A binder for this DinB family protein faces a mixed chemical problem. The site, built largely from loops and short strands, sets nonpolar side chains among acidic ones and exposed backbone. A small helical binder has to cover the oily parts without leaving polar groups stranded.

Target sequence: MNIELNQVVDDWRYLRNNTKAFINELTDEELNRKMPRPGIDTFMKHFEEMCDVEQAYLDACISGFMEFDCVKENDEYDGSSTKADILSKMQIQDDRIDDIISQYAENKVVWDEDDVKTICSQLRNLCMHETLHIGQLIAFSYTMGISIPEYVVEGWALS

Starting design, an 85-residue minibinder: HEERARELMAFHEQLVARAAQLKDPEKAELAQMYKNRFLQLYTELQNSSGESEAAIQAKLDALARRADKFQRFVEKRLKEQAENS

Folding the sequences together gives this model.
Amino acid sequence: MNIELNQVVDDWRYLRNNTKAFINELTDEELNRKMPRPGIDTFMKHFEEMCDVEQAYLDACISGFMEFDCVKENDEYDGSSTKADILSKMQIQDDRIDDIISQYAENKVVWDEDDVKTICSQLRNLCMHETLHIGQLIAFSYTMGISIPEYVVEGWALS
Amino acid sequence: HEERARELMAFHEQLVARAAQLKDPEKAELAQMYKNRFLQLYTELQNSSGESEAAIQAKLDALARRADKFQRFVEKRLKEQAENS
Repeated sequence: MNIELNQVVDDWRYLRNNTKAFINELTDEELNRKMPRPGIDTFMKHFEEMCDVEQAYLDACISGFMEFDCVKENDEYDGSSTKADILSKMQIQDDRIDDIISQYAENKVVWDEDDVKTICSQLRNLCMHETLHIGQLIAFSYTMGISIPEYVVEGWALS
Repeated sequence: HEERARELMAFHEQLVARAAQLKDPEKAELAQMYKNRFLQLYTELQNSSGESEAAIQAKLDALARRADKFQRFVEKRLKEQAENS
């Protein structure tokens, strides 16, 4: 089928593996330690928001319209999820991707009157969102004295 | 209310017709996508009850705001075409 679509799905899975490395390797104390920023100011709050955003993006692949009604305001995430809860939620959404690329590959996603995305572009945009969060998690890990997972260090050639 | 549904359907039918006058296939397709989404959500609303009904109505209200913005874009472009012809 679509080589570019398969490549963007591979990119997504690589990025999500980085996120899961953080979830699995951080202690409960580290997951809930406050970051110096407003809104999503803990690692767990980032993961909760990232999972909701993934759901919104994948829902849009099916409906044809980008909608954020399942995504909370930044200050409404409370970080109360357990590691098991967040990993399970992520798996549920990640398991939808094969069906989406099989059944909806030709759909368009309307963001605005002059911004209509292909499925490939939608998923690439989701990759950009995940990468933005991973960059923040890396930066906050350095400033907070938290060890960065080896998978992430090696994957991005960090020092 | 059934009167509101008829008004929204008429709005979407007019939007499709007016977007077709732009002679822009992408905008014609976009107008059809808005109409199709309205029909899908309205069908879901008719088959819903209780709290799910409120959630679907909120989606219809949001769609109406987006469709209204697009309608104003289409009408502005049509007015510009008429002034330049």

All structures and binding outcomes here are predicted, not measured. Every swap is made in the binder, and each variant is compared with the parent sequence, the best design up to that point.

## Variant 1

Q: What does M to V at position 33, in helix 2, do?

A: It gives a much poorer predicted binder. M33 lies against target F65, K108 and V110, whereas valine reaches only F65, and binder R37 loses its salt bridge to target E67. The short, branched side chain probably cannot span this patch.

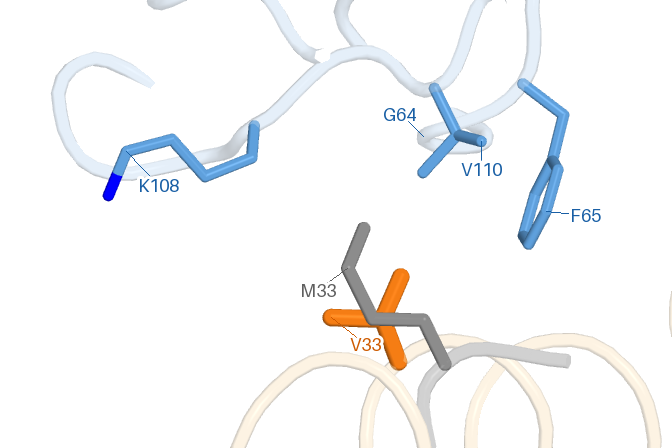
M to V at position 33 beside target G64, F65, K108 and V110, with the old side chain gray, the new one orange and target residues blue. The close-ups each come from a single predicted structure, whose polar contacts are dashed; the discussion ignores those that don't recur across predictions.

## Variant 2

Q: How do K to R at position 59, L to M at 63 and K to R at 69, all in helix 3, fare together?

A: Predicted binding is about unchanged. Position 59 gives up its salt bridge to target D69, position 63 leaves target F65, and R69 only grazes target W111, D112 and E113, where lysine paired with the acids. New contacts, including binder R65 with target D69, may compensate.

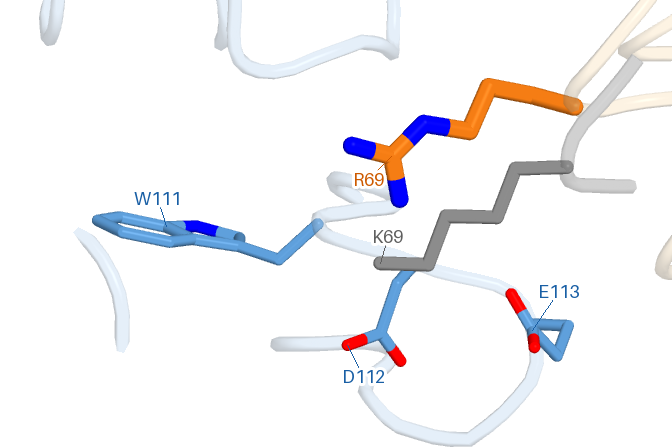
K to R at position 69 near target W111, D112 and E113, with the old binder overlaid on the new pose.

## Variant 3

Q: What about K to R at position 59 alone?

A: It is neither a better nor a poorer predicted binder. Arginine keeps lysine's salt bridge to target D69 and also reaches E67. Exposed ion pairs compete with water, which may be why this brings no gain.

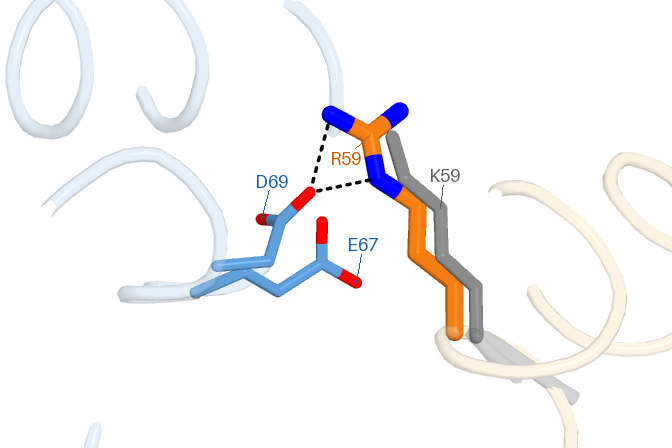
K to R at position 59 with target E67 and D69.

## Variant 4

Q: What follows from Y to E at position 34, R to V at 37 and K to N at 69?

A: The trio is predicted to impair binding severely, and no reliable complex emerges. In the parent sequence, Y34 and R37 cover target F65, R37 pairs with target E67, and K69 pairs with target D112 and E113. Losing aromatic cover and positive charge near acids is a plausible cause, but no single swap can be blamed.

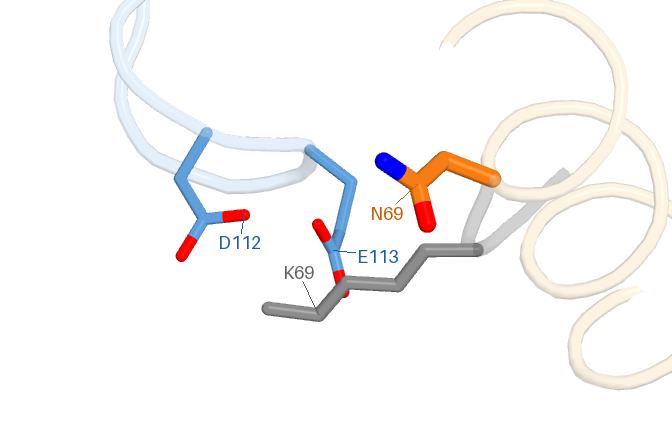
K to N at position 69 near target D112 and E113, with the variant overlaid on the earlier pose.

## Variant 5

Q: Does H to N at position 12, in helix 1, matter?

A: It is predicted to improve binding and enters the parent sequence. Neither residue has a steady target contact, so the effect is presumably indirect. The pose shifts: binder M33 gains target G64, R37 gains target S63 and R65 pairs with target D69, while L30 and M33 leave target V110 and L30 also leaves E113.

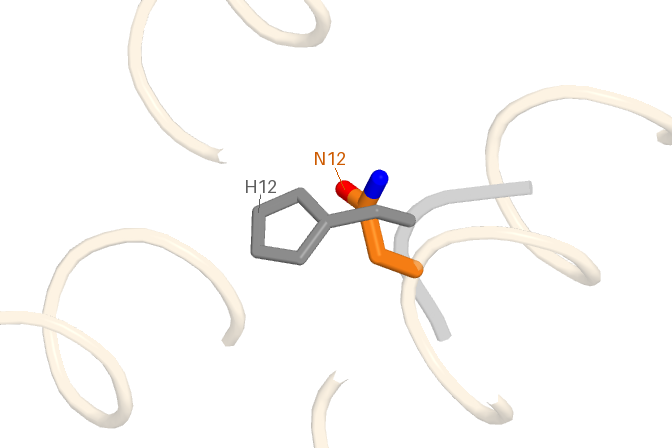
H to N at position 12, with the old binder overlaid on the new pose and no target residue near enough to draw.

## Variant 6

Q: What do E to I at position 26, L to P at 41 and R to M at 65 do?

A: They make a far poorer predicted binder, with no trustworthy placement on the target. E26 and L41 only brush target K108 and E67, respectively, while R65 pairs with target D69. Proline may disrupt helix 2 and methionine cannot form a salt bridge, but the effects are not separable.

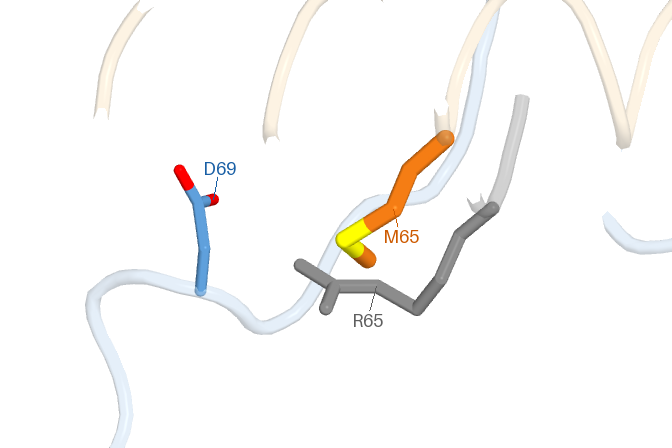
R to M at position 65 with target D69.

## Variant 7

Q: How does K to R at position 69 fare by itself?

A: Predicted binding stays level. In this pose lysine just grazes target W111, and arginine just grazes target E113, while binder R72 comes to rest on E113. One marginal contact seems to replace another.

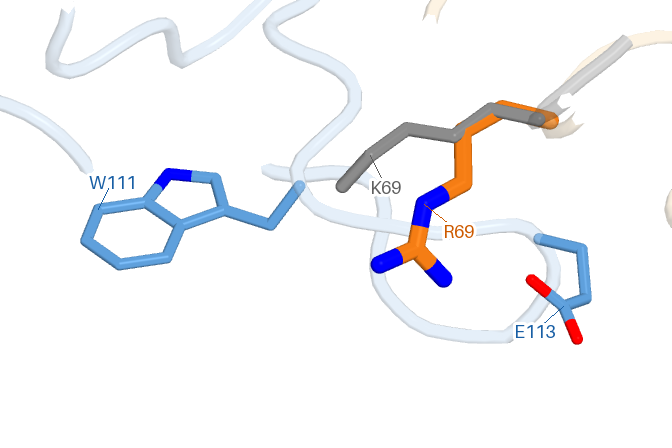
K to R at position 69 near target W111 and E113.

## Variant 8

Q: What comes of A to M at position 62, in helix 3?

A: The swap has no clear effect on predicted binding. Alanine hardly meets target D69, whereas methionine lies against both E67 and D69. It offers these acids no complementary charge, however, and binder M33 and R66 lose packing on target G64 and E67, respectively.

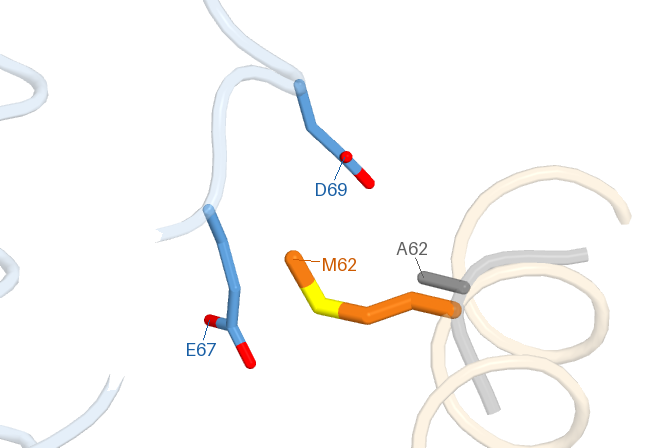
A to M at position 62 with target E67 and D69.

## Variant 9

Q: What is the effect of L to A at position 30, in helix 2?

A: Predicted binding is greatly impaired. Leucine rests on target V116, while alanine makes no lasting contact, and neighboring binder M33 slips off target G64 and K108. Leucine's bulk probably supports the whole nonpolar cluster.

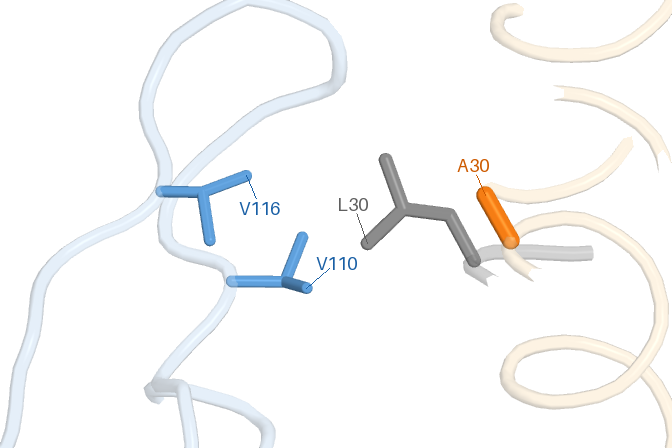
L to A at position 30 near target V110 and V116.

## Variant 10

Q: How does F to R at position 73, in helix 3, turn out?

A: The variant is a poorer predicted binder. Arginine lies against target E113, as phenylalanine does, and adds salt bridges to E113 and D114. But the pose shifts, and despite other new contacts, binder M33, Y34 and R65 lose target G64, V110 and D69, respectively. The ring may help hold the more favorable pose.

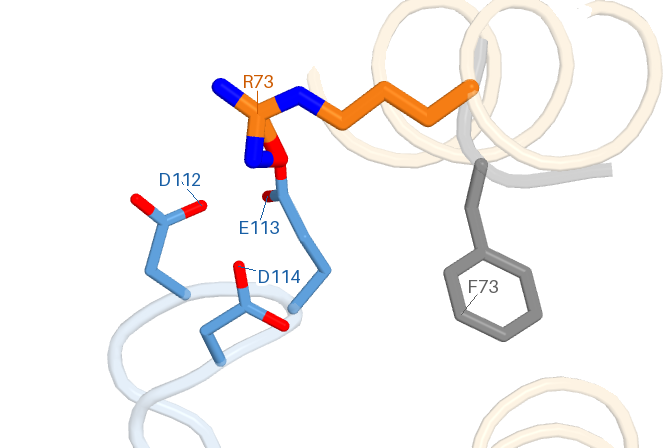
F to R at position 73 near target D112, E113 and D114, with the old binder overlaid on the new pose.

## Variant 11

Q: What happens with M to W at position 33?

A: This is predicted to impair binding sharply, leaving no dependable pose. Methionine fits against target G64, F65 and K108, where a rigid indole is probably too bulky. Together with the valine result, this suggests a need for a long, slim side chain.

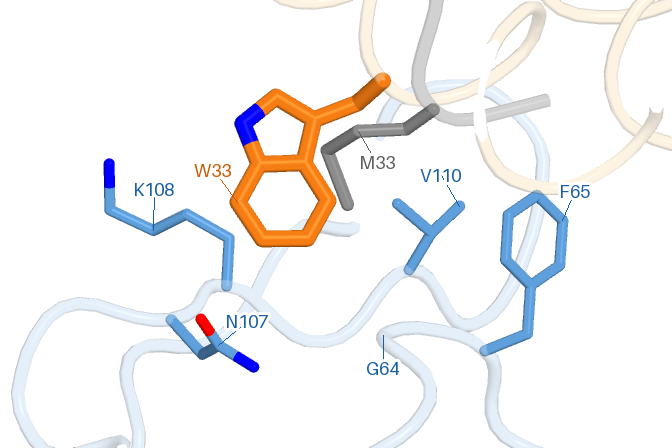
M to W at position 33 among target G64, F65, N107, K108 and V110.

## Variant 12

Q: What of R to K at position 37, R to M at 65 and F to L at 73?

A: A much poorer predicted binder results. K37 keeps target F65 and E67 but loses S63, M65 drops the salt bridge to target D69, and L73 still meets target E113. Binder R66 also lets go of target E67. A weakened charge network may be responsible, though no swap is isolated.

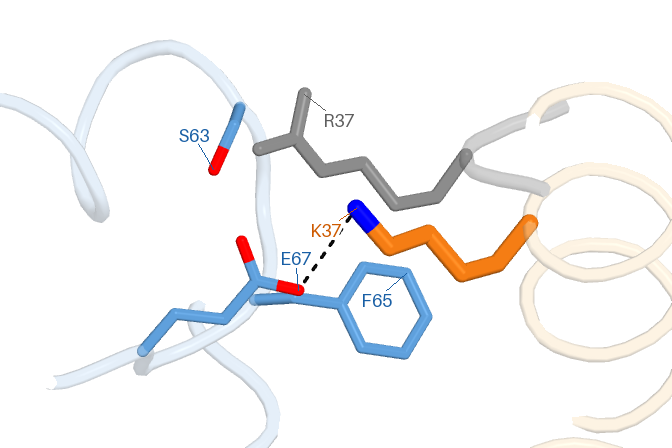
R to K at position 37 with target S63, F65 and E67.

## Variant 13

Q: Where does K to R at position 76, in helix 3, lead?

A: It is predicted to impair binding. Lysine packs against and pairs with target D114, and arginine does the same with both E113 and D114. The contacts do not explain the decline.

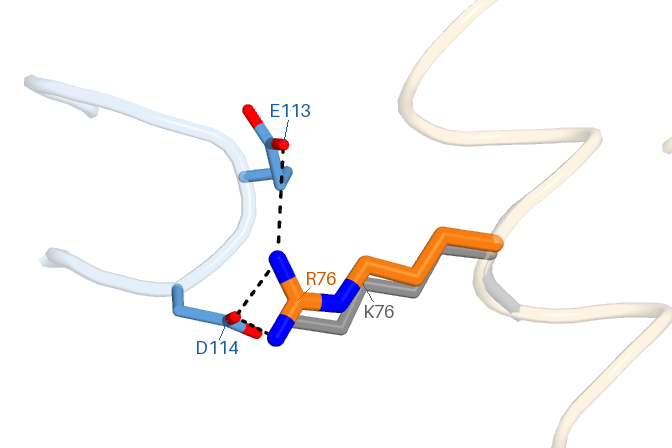
K to R at position 76 with target E113 and D114.

## Variant 14

Q: What does L to N at position 41, in helix 2, change?

A: The variant is a far poorer predicted binder. Leucine only skims target E67 and asparagine makes no steady contact, yet binder R37 loses target S63, R65 loses target D69 and R66 loses packing on target E67. Leucine may brace these neighbors, and asparagine is also a weaker helix former.

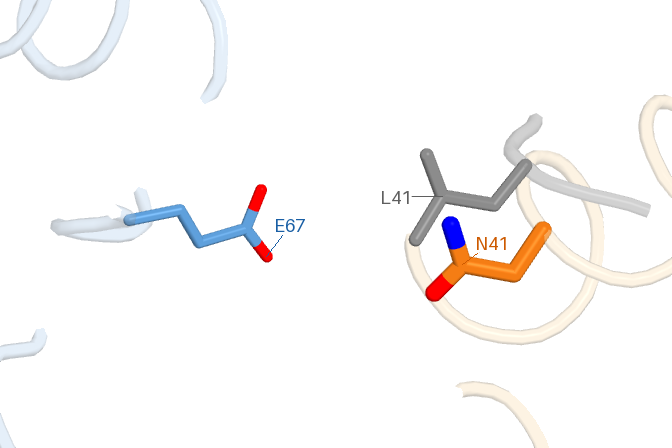
L to N at position 41 near target E67.

## Variant 15

Q: How does R to H at position 66, in helix 3, perform?

A: It yields a better predicted binder and is carried into the parent sequence. Arginine contacts target F65 and forms a salt bridge with E67, whereas histidine keeps only F65. A compact ring may suit that aromatic neighbor, but the contacts alone do not account for the gain.

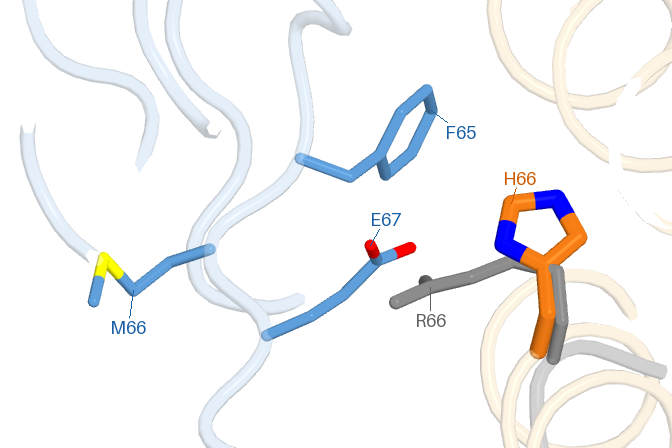
R to H at position 66 near target F65, M66 and E67.

## Variant 16

Q: What results from Y to F at position 34, in helix 2?

A: Removing the hydroxyl is predicted to impair binding. Both rings sit against target F65 and V110, so the contacts leave the loss unexplained. The hydroxyl may suit a partly exposed spot.

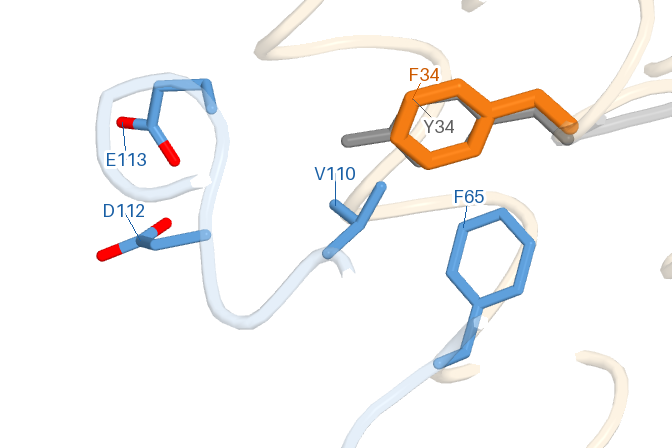
Y to F at position 34 near target F65, V110, D112 and E113.

## Variant 17

Q: What do L to N at position 39, A to K at 62 and K to R at 69 do together?

A: They are predicted to improve binding, and all three are kept. Position 39, in helix 2, has no steady target contact before or after. K62 forms salt bridges with target E67 and D69, where alanine scarcely reached D69. R69 retains lysine's hydrogen bond to the target M66 backbone, adds bonds to the backbone of V110 and W111, and lies against F65. Either basic residue could contribute, but credit belongs to the set, especially as R69 alone was neutral in an earlier parent sequence.

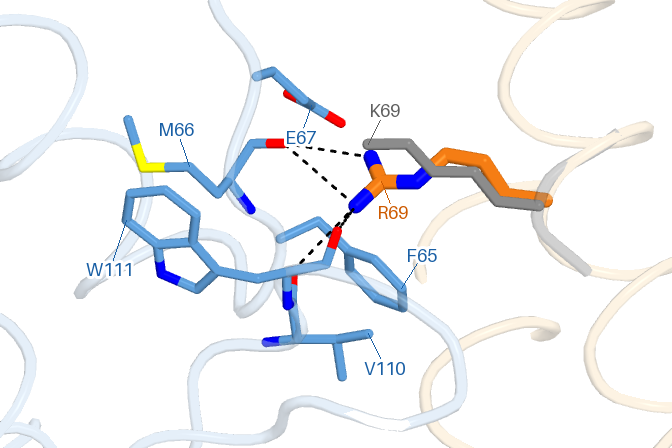
K to R at position 69 with target F65, M66, E67, V110 and W111.

## What the target wants

The best design overall is variant 17, a far better predicted binder than the start, with a confidently modelled interface. It carries N12, N39, K62, H66 and R69.

Final sequence: HEERARELMAFNEQLVARAAQLKDPEKAELAQMYKNRFNQLYTELQNSSGESEAAIQAKLDKLARHADRFQRFVEKRLKEQAENS

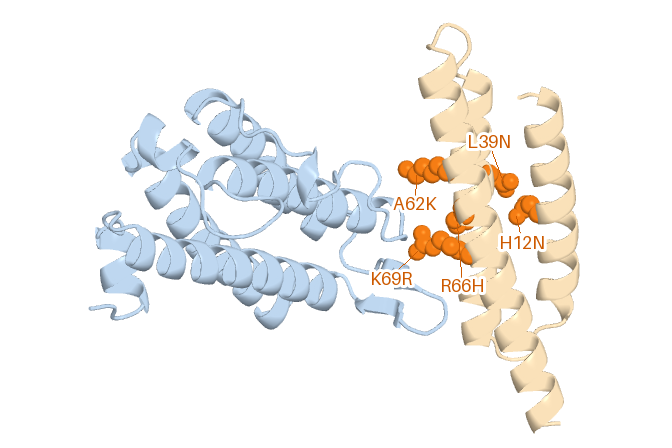
The final complex, with the target pale blue, the binder pale orange and side chains that differ from the start as orange spheres.

The predictions favor close packing around target F65, V110 and V116. Helix 2 supplies it through leucine at 30, slim methionine at 33, tyrosine at 34 and arginine at 37, with leucine at 41 in apparent support. From helix 3, histidine at 66 and arginine at 69 also meet F65, the latter bonding to exposed target backbone.

Around this center, the favored design places basic residues at 37, 62 and 65 toward target E67 and D69, and at 72, 76 and 77 toward target E113 and D114. Position 76 does better with lysine than arginine, and 73 with phenylalanine than arginine.

The predictions disfavor shrinking 30 or 33, overfilling 33, removing the hydroxyl at 34 and putting asparagine at 41. Extra salt bridges alone are no guide to better predicted binding, particularly when they come at the cost of central packing.